User: The site on YhjD mixes aromatic and small hydrophobic side chains with lysines and arginines, so a binder has to cover greasy surface while accommodating charge. How do variants of this nanobody compare there?

Target: MRYLNEDELRLASRFLFLSMAITVIKQDLELIEQEKIFKIKEPYLRLLQKMQHVATIERRHLRKQMTDQHLQVITYEKTDSFTSFLFICKGKEEKRNYFNPAIRKKVEIIIHELMQTVAAPSRV

Starting nanobody: QLQLVESGGGLVQAGGSMRLSCAASGSITGYWMGWHRQAPGKQRELVAAIYDDRTYYDDSVKGRFTISRDNTKNTVYLQMNSLKVEDTAVYYCARYDYYRGEFAYWGQGTQVTVSS

In silico complex, binder last:
């Protein structure tokens, strides 16, 4: 059953997939710091650190908005092909079953957005 | 607006074969495309999906169904072999909507009826 409106779904979905992107970036930072085959790795580390910083700030704002709207999203069940999440809004629950390859693609899109954001010329 | 049109359904004997086509009015490149089916009184279920050369199959159809695509024709195909009475359903084509996190742009469907 679908209880969330378009704005609520957009907010909770952004929070969910941005949180996954932050996890991926953190893992990639740890891996690159450990790797010895890079001749020069500092520009890549700097890029990922900027992306992590921007994403973490955005997630903090999203979390406040979700709290203000009594909106939560939690992982309900994972299988090899699908992951279901429970969206909770004002005491009502909505389960959504996501196709795992499409989750991966959504996270990739967010990472590309973050890369473009931190690579852009300085803004005032 | 993207439109998807399914064709190729009909009546077939159990054990037989059938090929479905899904013609898209726009590009399918860069998107997961899926075939779904809905049997009477049941919920719509994902049967097979394709993204470039990567595929997914529901366990109930593995080894019997093959999904393929032709990007130059913006068309997705579902080859169904060794058909069973349980495969009887309306088959729908859809494109994944990464914003909404679900398959969307549903076609009108094509009826597949498998008789014993």
């Amino acid at each position: 059953m679908r209880y969330l409106n378009e704005d609520e779904l957009r907010l909770a979905s952004r929070f969910l997939f941005l949180s996954m992107a932050i996890t991926v970036i953190k893992q990639d930072l740890e891996l690159i710091e450990q790797e010895k085959i890079f001749k020069i790795k500092e520009p890549y580390l700097r890029l990922l650190q900027k992306m992590q910083h921007v994403a973490t700030i955005e997630r903090r704002h999203l979390r406040k908005q979700m709290t203000d709207q009594h909106l939560q999203v939690i992982t309900y069940e994972k299988t090899d092909s699908f992951t279901s999440f429970l969206f909770i809004c004002k005491g009502k629950e909505e389960k959504r079953n996501y196709f795992n390859p499409a989750i991966r693609k959504k996270v990739e899109i967010i990472i590309h957005e973050l890369m473009q954001t931190v690579a852009a010329p300085s803004r005032v | 607006q993207l439109q998807l049109v399914e064709s190729g359904g009909g009546l077939v004997q159990a054990g037989g074969s059938m090929r479905l086509s899904c013609a898209a009015s726009g590009s399918i490149t860069g998107y997961w495309m899926g075939w779904h089916r809905q049997a009477p009184g049941k919920q719509r279920e994902l049967v097979a999906a394709i993204y470039d050369d990567r595929t997914y199959y529901d366990d109930s159809v593995k080894g019997r169904f093959t999904i393929s695509r032709d990007n130059t024709k913006n068309t997705v195909y579902l080859q169904m072999n060794s058909l069973k009475v349980e495969d009887t359903a309306v088959y729908y084509c859809a494109r994944y909507d990464y914003y909404r996190g679900e398959f969307a742009y549903w076609g009108q469907g094509t009826q597949v009826t498998v008789s014993s």

Model: Each round is compared with the running best, initially this nanobody. All structures and binding verdicts come from prediction, not measurement.

User: Do leucine in place of Tyr56 and glutamine in place of Tyr98 make a better or worse binder? The first tyrosine touches target Ser81, Phe82 and Phe99, the second target Ala102, Lys105 and Ile109.

Model: A far worse one, as predicted, with no reliable pose. Lost aromatic packing is a plausible cause, but neither replacement can be singled out.

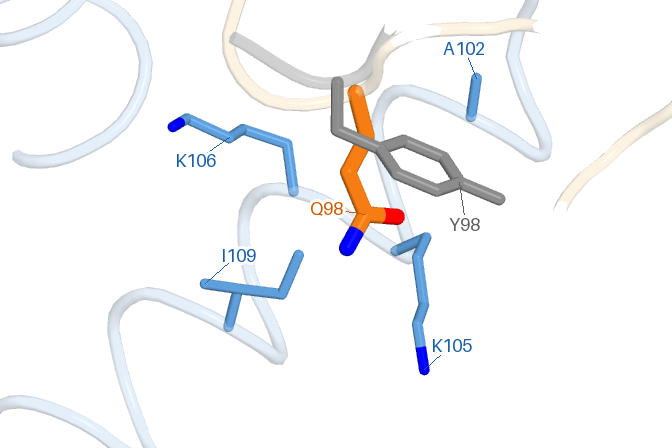
Glutamine (orange) in place of Tyr98 (gray), overlaid on the earlier pose, with target Ala102, Lys105, Lys106 and Ile109 (blue). Each close-up shows one of several predicted models, with close polar atoms joined by dashes; the discussion ignores those that don't recur across predictions.

User: What does glutamate in place of Tyr99 do to affinity? This CDR3 tyrosine lies against target Arg10 and hydrogen-bonds to it.

Model: It raises predicted affinity and joins the running best. The glutamate forms a salt bridge with target Lys106, suggesting that an acid suits these basic surroundings.

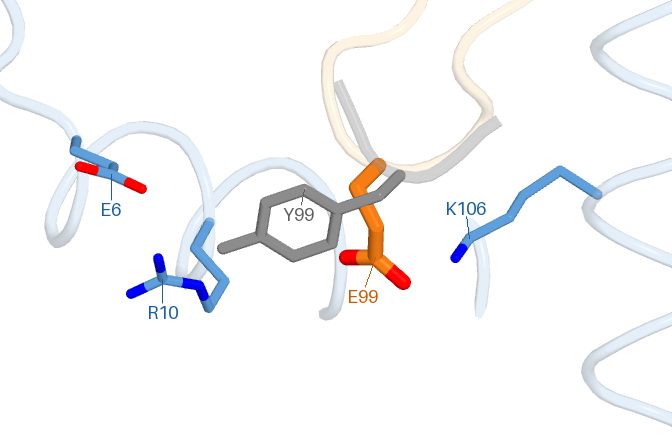
Glutamate in place of Tyr99, with target Glu6, Arg10 and Lys106.

User: Tell me plainly whether glutamine in place of Trp32 helps or harms binding. This CDR1 tryptophan covers target Phe99, Pro101 and Ala102.

Model: It greatly harms predicted binding, and no dependable pose emerges. A polar amide is probably poor cover for that hydrophobic patch.

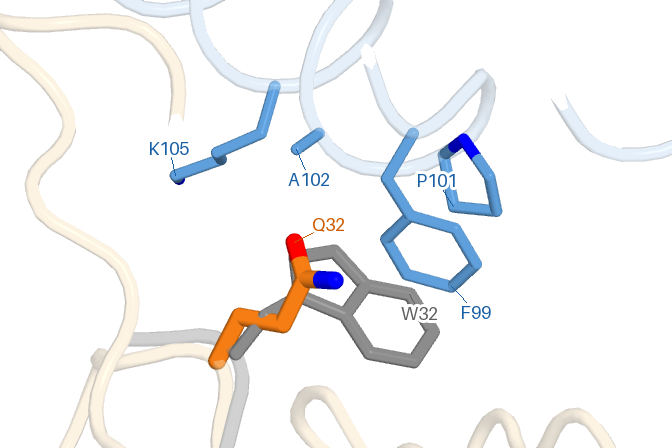
Glutamine in place of Trp32, overlaid on the earlier pose, with target Phe99, Pro101 and Ala102.

User: Is the binder better or worse with isoleucine in place of both Trp32 and Tyr98? The tryptophan covers that patch, and the tyrosine meets target Ala102, Lys105 and Ile109.

Model: Worse, by prediction. Binder Ile32 keeps target Phe99 and Ala102 but misses Pro101, while binder Ile98 trades target Ile109 for Lys106. Despite new contacts elsewhere, binder Leu46 and Phe103 leave target Phe99. The smaller side chains may shift the fit.

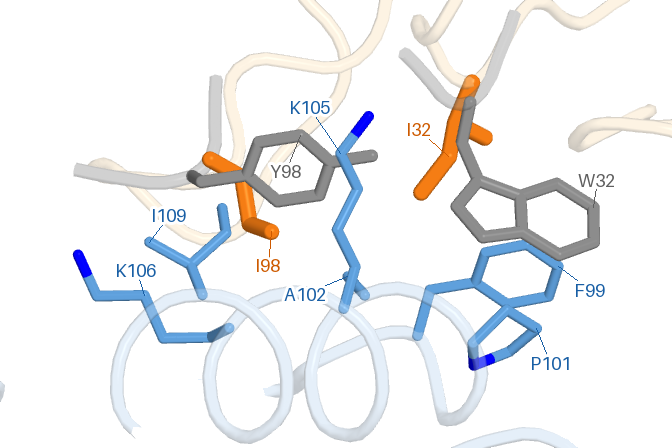
Isoleucine in place of Trp32 and Tyr98, with target Phe99, Pro101, Ala102 and Lys105.

User: What happens to affinity with tyrosine in place of Phe103, which rests on target Phe99?

Model: Predicted affinity falls sharply, leaving no trustworthy pose. Only a hydroxyl is added, so this spot may lack room or a hydrogen-bond partner for it.

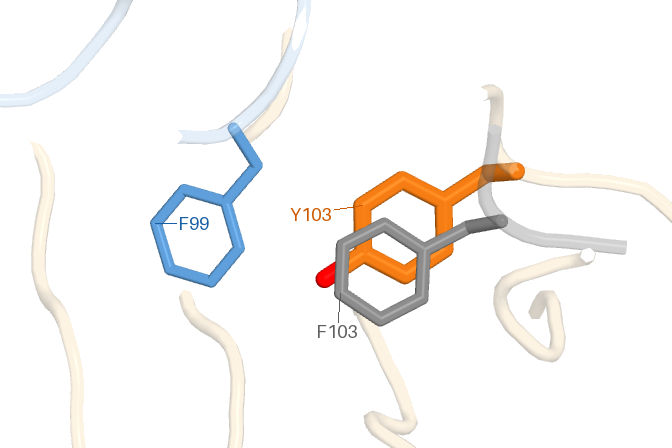
Tyrosine in place of Phe103, with target Phe99.

User: Do tryptophan in place of Tyr56 and tyrosine in place of Glu102 help or harm? Tyr56, in CDR2, touches target Ser81 and Phe99, and the glutamate pairs with target Arg2.

Model: They harm modelled binding. The tryptophan adds target Phe82 and a hydrogen bond to Ser81, and the new tyrosine meets target Leu9 and Arg96. The lost salt bridge may outweigh these gains, though the two effects cannot be separated.

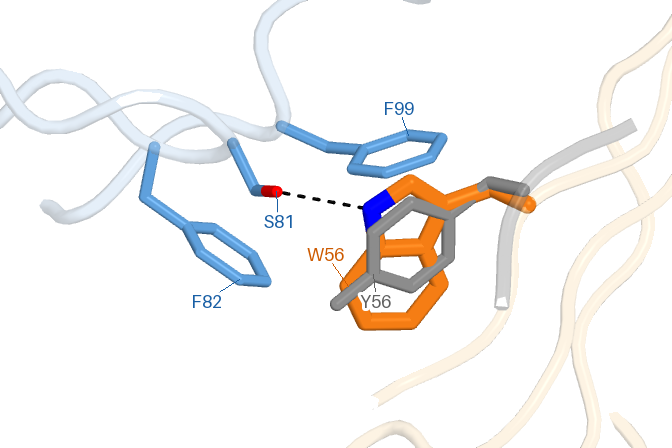
Tryptophan in place of Tyr56, with target Ser81, Phe82 and Phe99.

User: Do lysine in place of Trp32 and aspartate in place of Glu99 give a better or worse binder? The old residues meet the hydrophobic patch and target Lys106, respectively.

Model: A far worse one is predicted, without a credible pose. Lysine probably resists burial on the patch, and the shorter acid may also fall short of its partner.

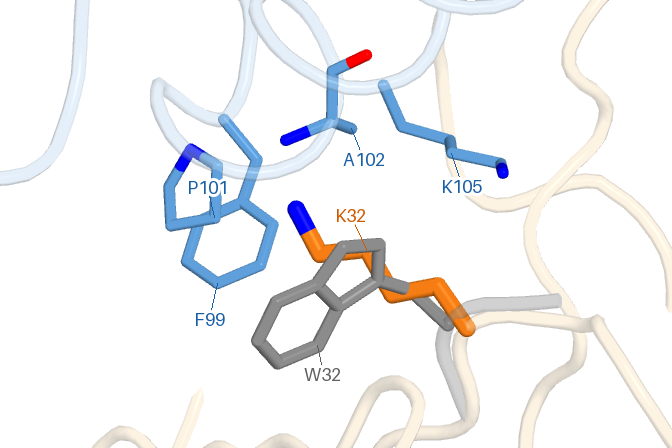
Lysine in place of Trp32, overlaid on the earlier pose, with target Phe99, Pro101 and Lys105.

User: How does affinity respond to serine in place of Trp32, on that same patch, and alanine in place of Gly101, which grazes target Asn97 and Tyr98?

Model: Computed affinity drops steeply, and the pose is uncertain. Losing the large ring is a likely cause, although this round cannot apportion blame.

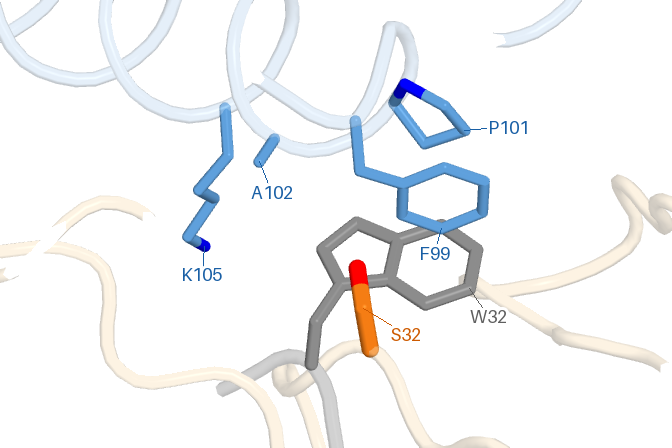
Serine in place of Trp32, with target Phe99, Pro101 and Ala102.

User: Does proline in place of Trp32, again over target Phe99, Pro101 and Ala102, help or harm?

Model: It harms predicted binding and gives no reliable pose. The proline and isoleucine variants lose less than the polar ones, hinting that hydrophobic character partly substitutes for the ring.

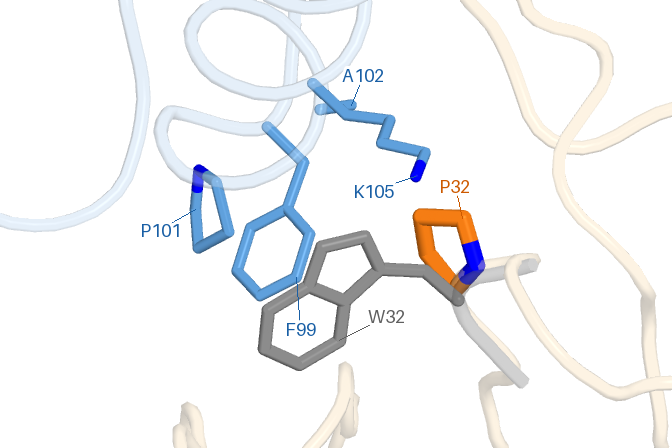
Proline in place of Trp32, with target Phe99, Pro101 and Ala102.

User: Is the binder better or worse with methionine in place of Ala49 and tryptophan in place of Phe103? Both old residues touch target Phe99.

Model: Far worse in the prediction, with no convincing placement. Both replacements add bulk, and either could crowd that target ring.

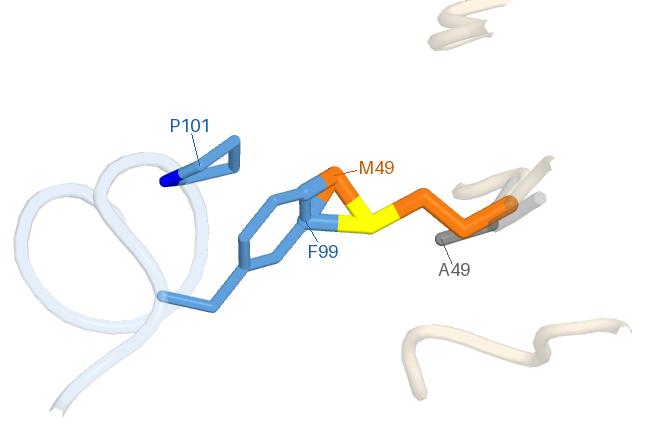
Methionine in place of Ala49, with target Phe99 and Pro101.

User: Tell me what phenylalanine in place of Tyr56 and isoleucine in place of Phe103 do to affinity. Both old rings contact target Phe99, and the tyrosine also meets target Ser81.

Model: They greatly lower expected affinity, and the pose is unresolved. The missing hydroxyl, the missing ring or both could be responsible.

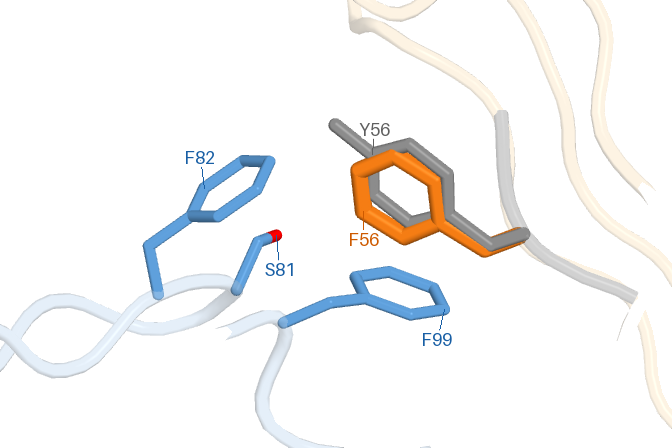
Phenylalanine in place of Tyr56, overlaid on the earlier pose, with target Ser81, Phe82 and Phe99.

User: Does methionine in place of Tyr96, which sits against target Ala102, help or harm?

Model: It badly harms predicted binding, with no dependable pose. A flexible chain may support this part of CDR3 poorly.

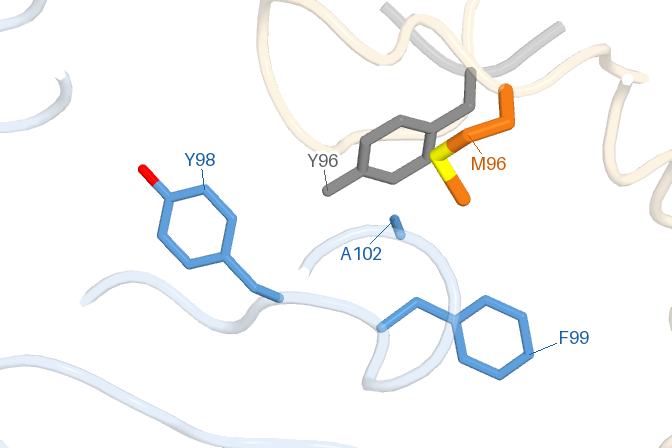
Methionine in place of Tyr96, with target Tyr98, Phe99 and Ala102.

User: Do isoleucine in place of Tyr96 and alanine in place of Gly101 make a better or worse binder? The tyrosine touches target Ala102, while the glycine skims target Asn97 and Tyr98.

Model: A better one, as predicted, and both enter the running best. The isoleucine keeps target Ala102, although binder Trp32 and Tyr98 lose it. The alanine reaches target Phe17, Tyr98 and Lys106, its methyl perhaps filling space that glycine leaves empty.

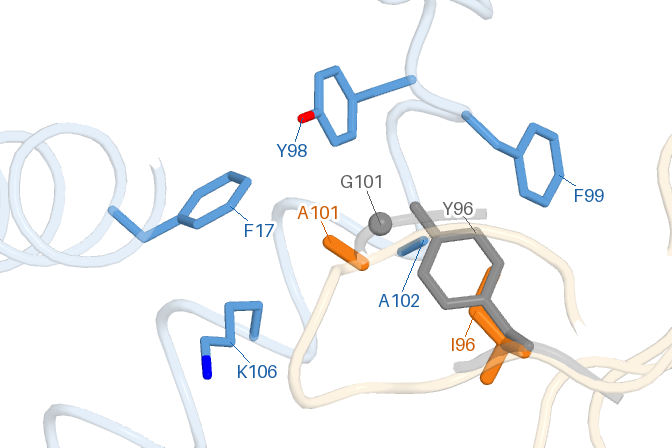
Isoleucine in place of Tyr96 and alanine in place of Gly101, with target Phe17, Tyr98, Ala102 and Lys106.

User: What does tyrosine in place of Ile96, which contacts target Ala102, do to affinity?

Model: It lowers predicted affinity severely, leaving no credible pose. Isoleucine therefore matters when binder Ala101 is present. Its compact, branched shape may fit where a ring now crowds the loop.

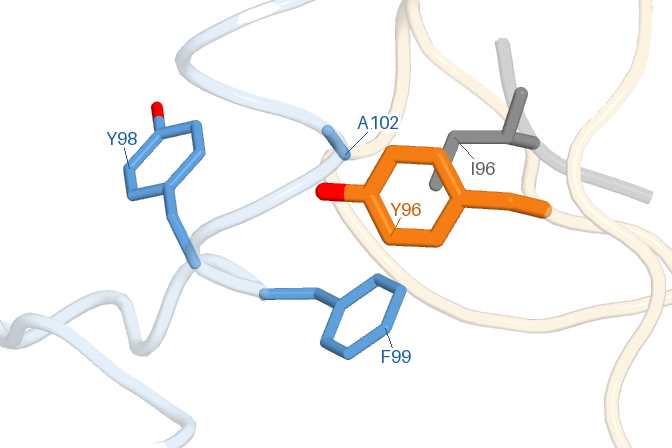
Tyrosine in place of Ile96, with target Tyr98, Phe99 and Ala102.

User: Do glutamate in place of Tyr98 and aspartate in place of Arg100 help or harm? The tyrosine touches target Lys105 and Ile109, with a backbone hydrogen bond to Lys106. The arginine only brushes target Phe17 and Tyr98.

Model: They help predicted binding, and both join the running best. The glutamate keeps just the backbone bond. The aspartate forms a salt bridge with target Arg96 and both touches and hydrogen-bonds to target Tyr98. Binder Arg54 also gains a salt bridge with target Glu108. Better charge matching probably explains the pair's advantage.

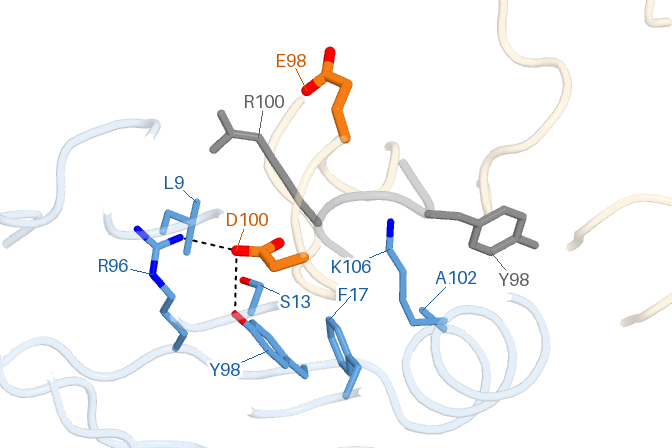
Glutamate in place of Tyr98 and aspartate in place of Arg100, with target Arg96, Tyr98 and Lys106.

User: Is the binder better or worse with lysine in place of Arg54 and methionine in place of Asp97? The arginine pairs with target Glu108, and the aspartate scarcely reaches target Leu9.

Model: Far worse, by prediction, with no reliable pose. The contacts explain little, since lysine keeps the charge. Arginine's geometry or the aspartate's role in shaping CDR3 might matter.

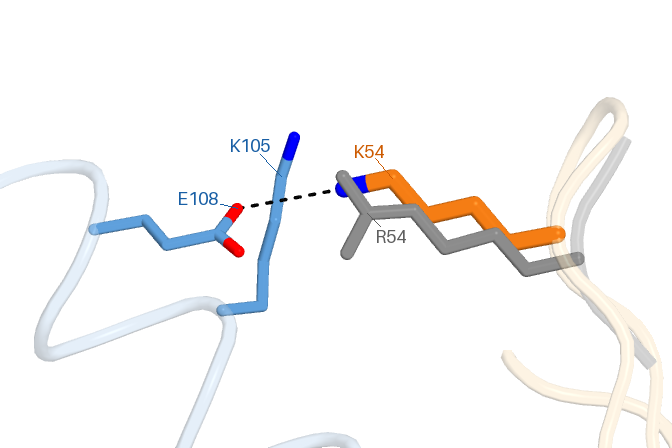
Lysine in place of Arg54, with target Lys105 and Glu108.

User: Which design ranks highest, and what does this target want?

Model: The design with Ile96, Glu98, Glu99, Asp100 and Ala101 is predicted to bind far better than the start, with moderate confidence in its interface.

Best design: QLQLVESGGGLVQAGGSMRLSCAASGSITGYWMGWHRQAPGKQRELVAAIYDDRTYYDDSVKGRFTISRDNTKNTVYLQMNSLKVEDTAVYYCARIDEEDAEFAYWGQGTQVTVSS

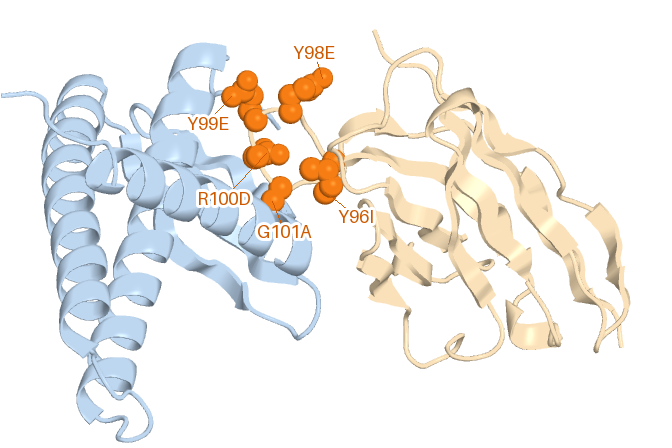
The final complex, with the target pale blue, the binder pale orange and side chains that differ from the start as orange spheres.

The predictions favor a hydrophobic enclosure for target Phe99, built from binder Trp32, Leu46, Ala49, Tyr56 and Phe103. They disfavor every replacement tried for Trp32, especially polar ones, and variants with extra bulk at binder positions 49 or 103.

In CDR3, they favor compact Ile96 together with Ala101, plus acids facing the target's basic residues. In the final model, binder Glu99 pairs with target Arg10 rather than Lys106, binder Asp100 with target Arg96, and binder Glu102 with target Arg2 and Arg96. They also favor keeping binder Arg54 and Asp97, although that evidence, as for Ala49, Tyr56 and Glu102, comes only from paired replacements.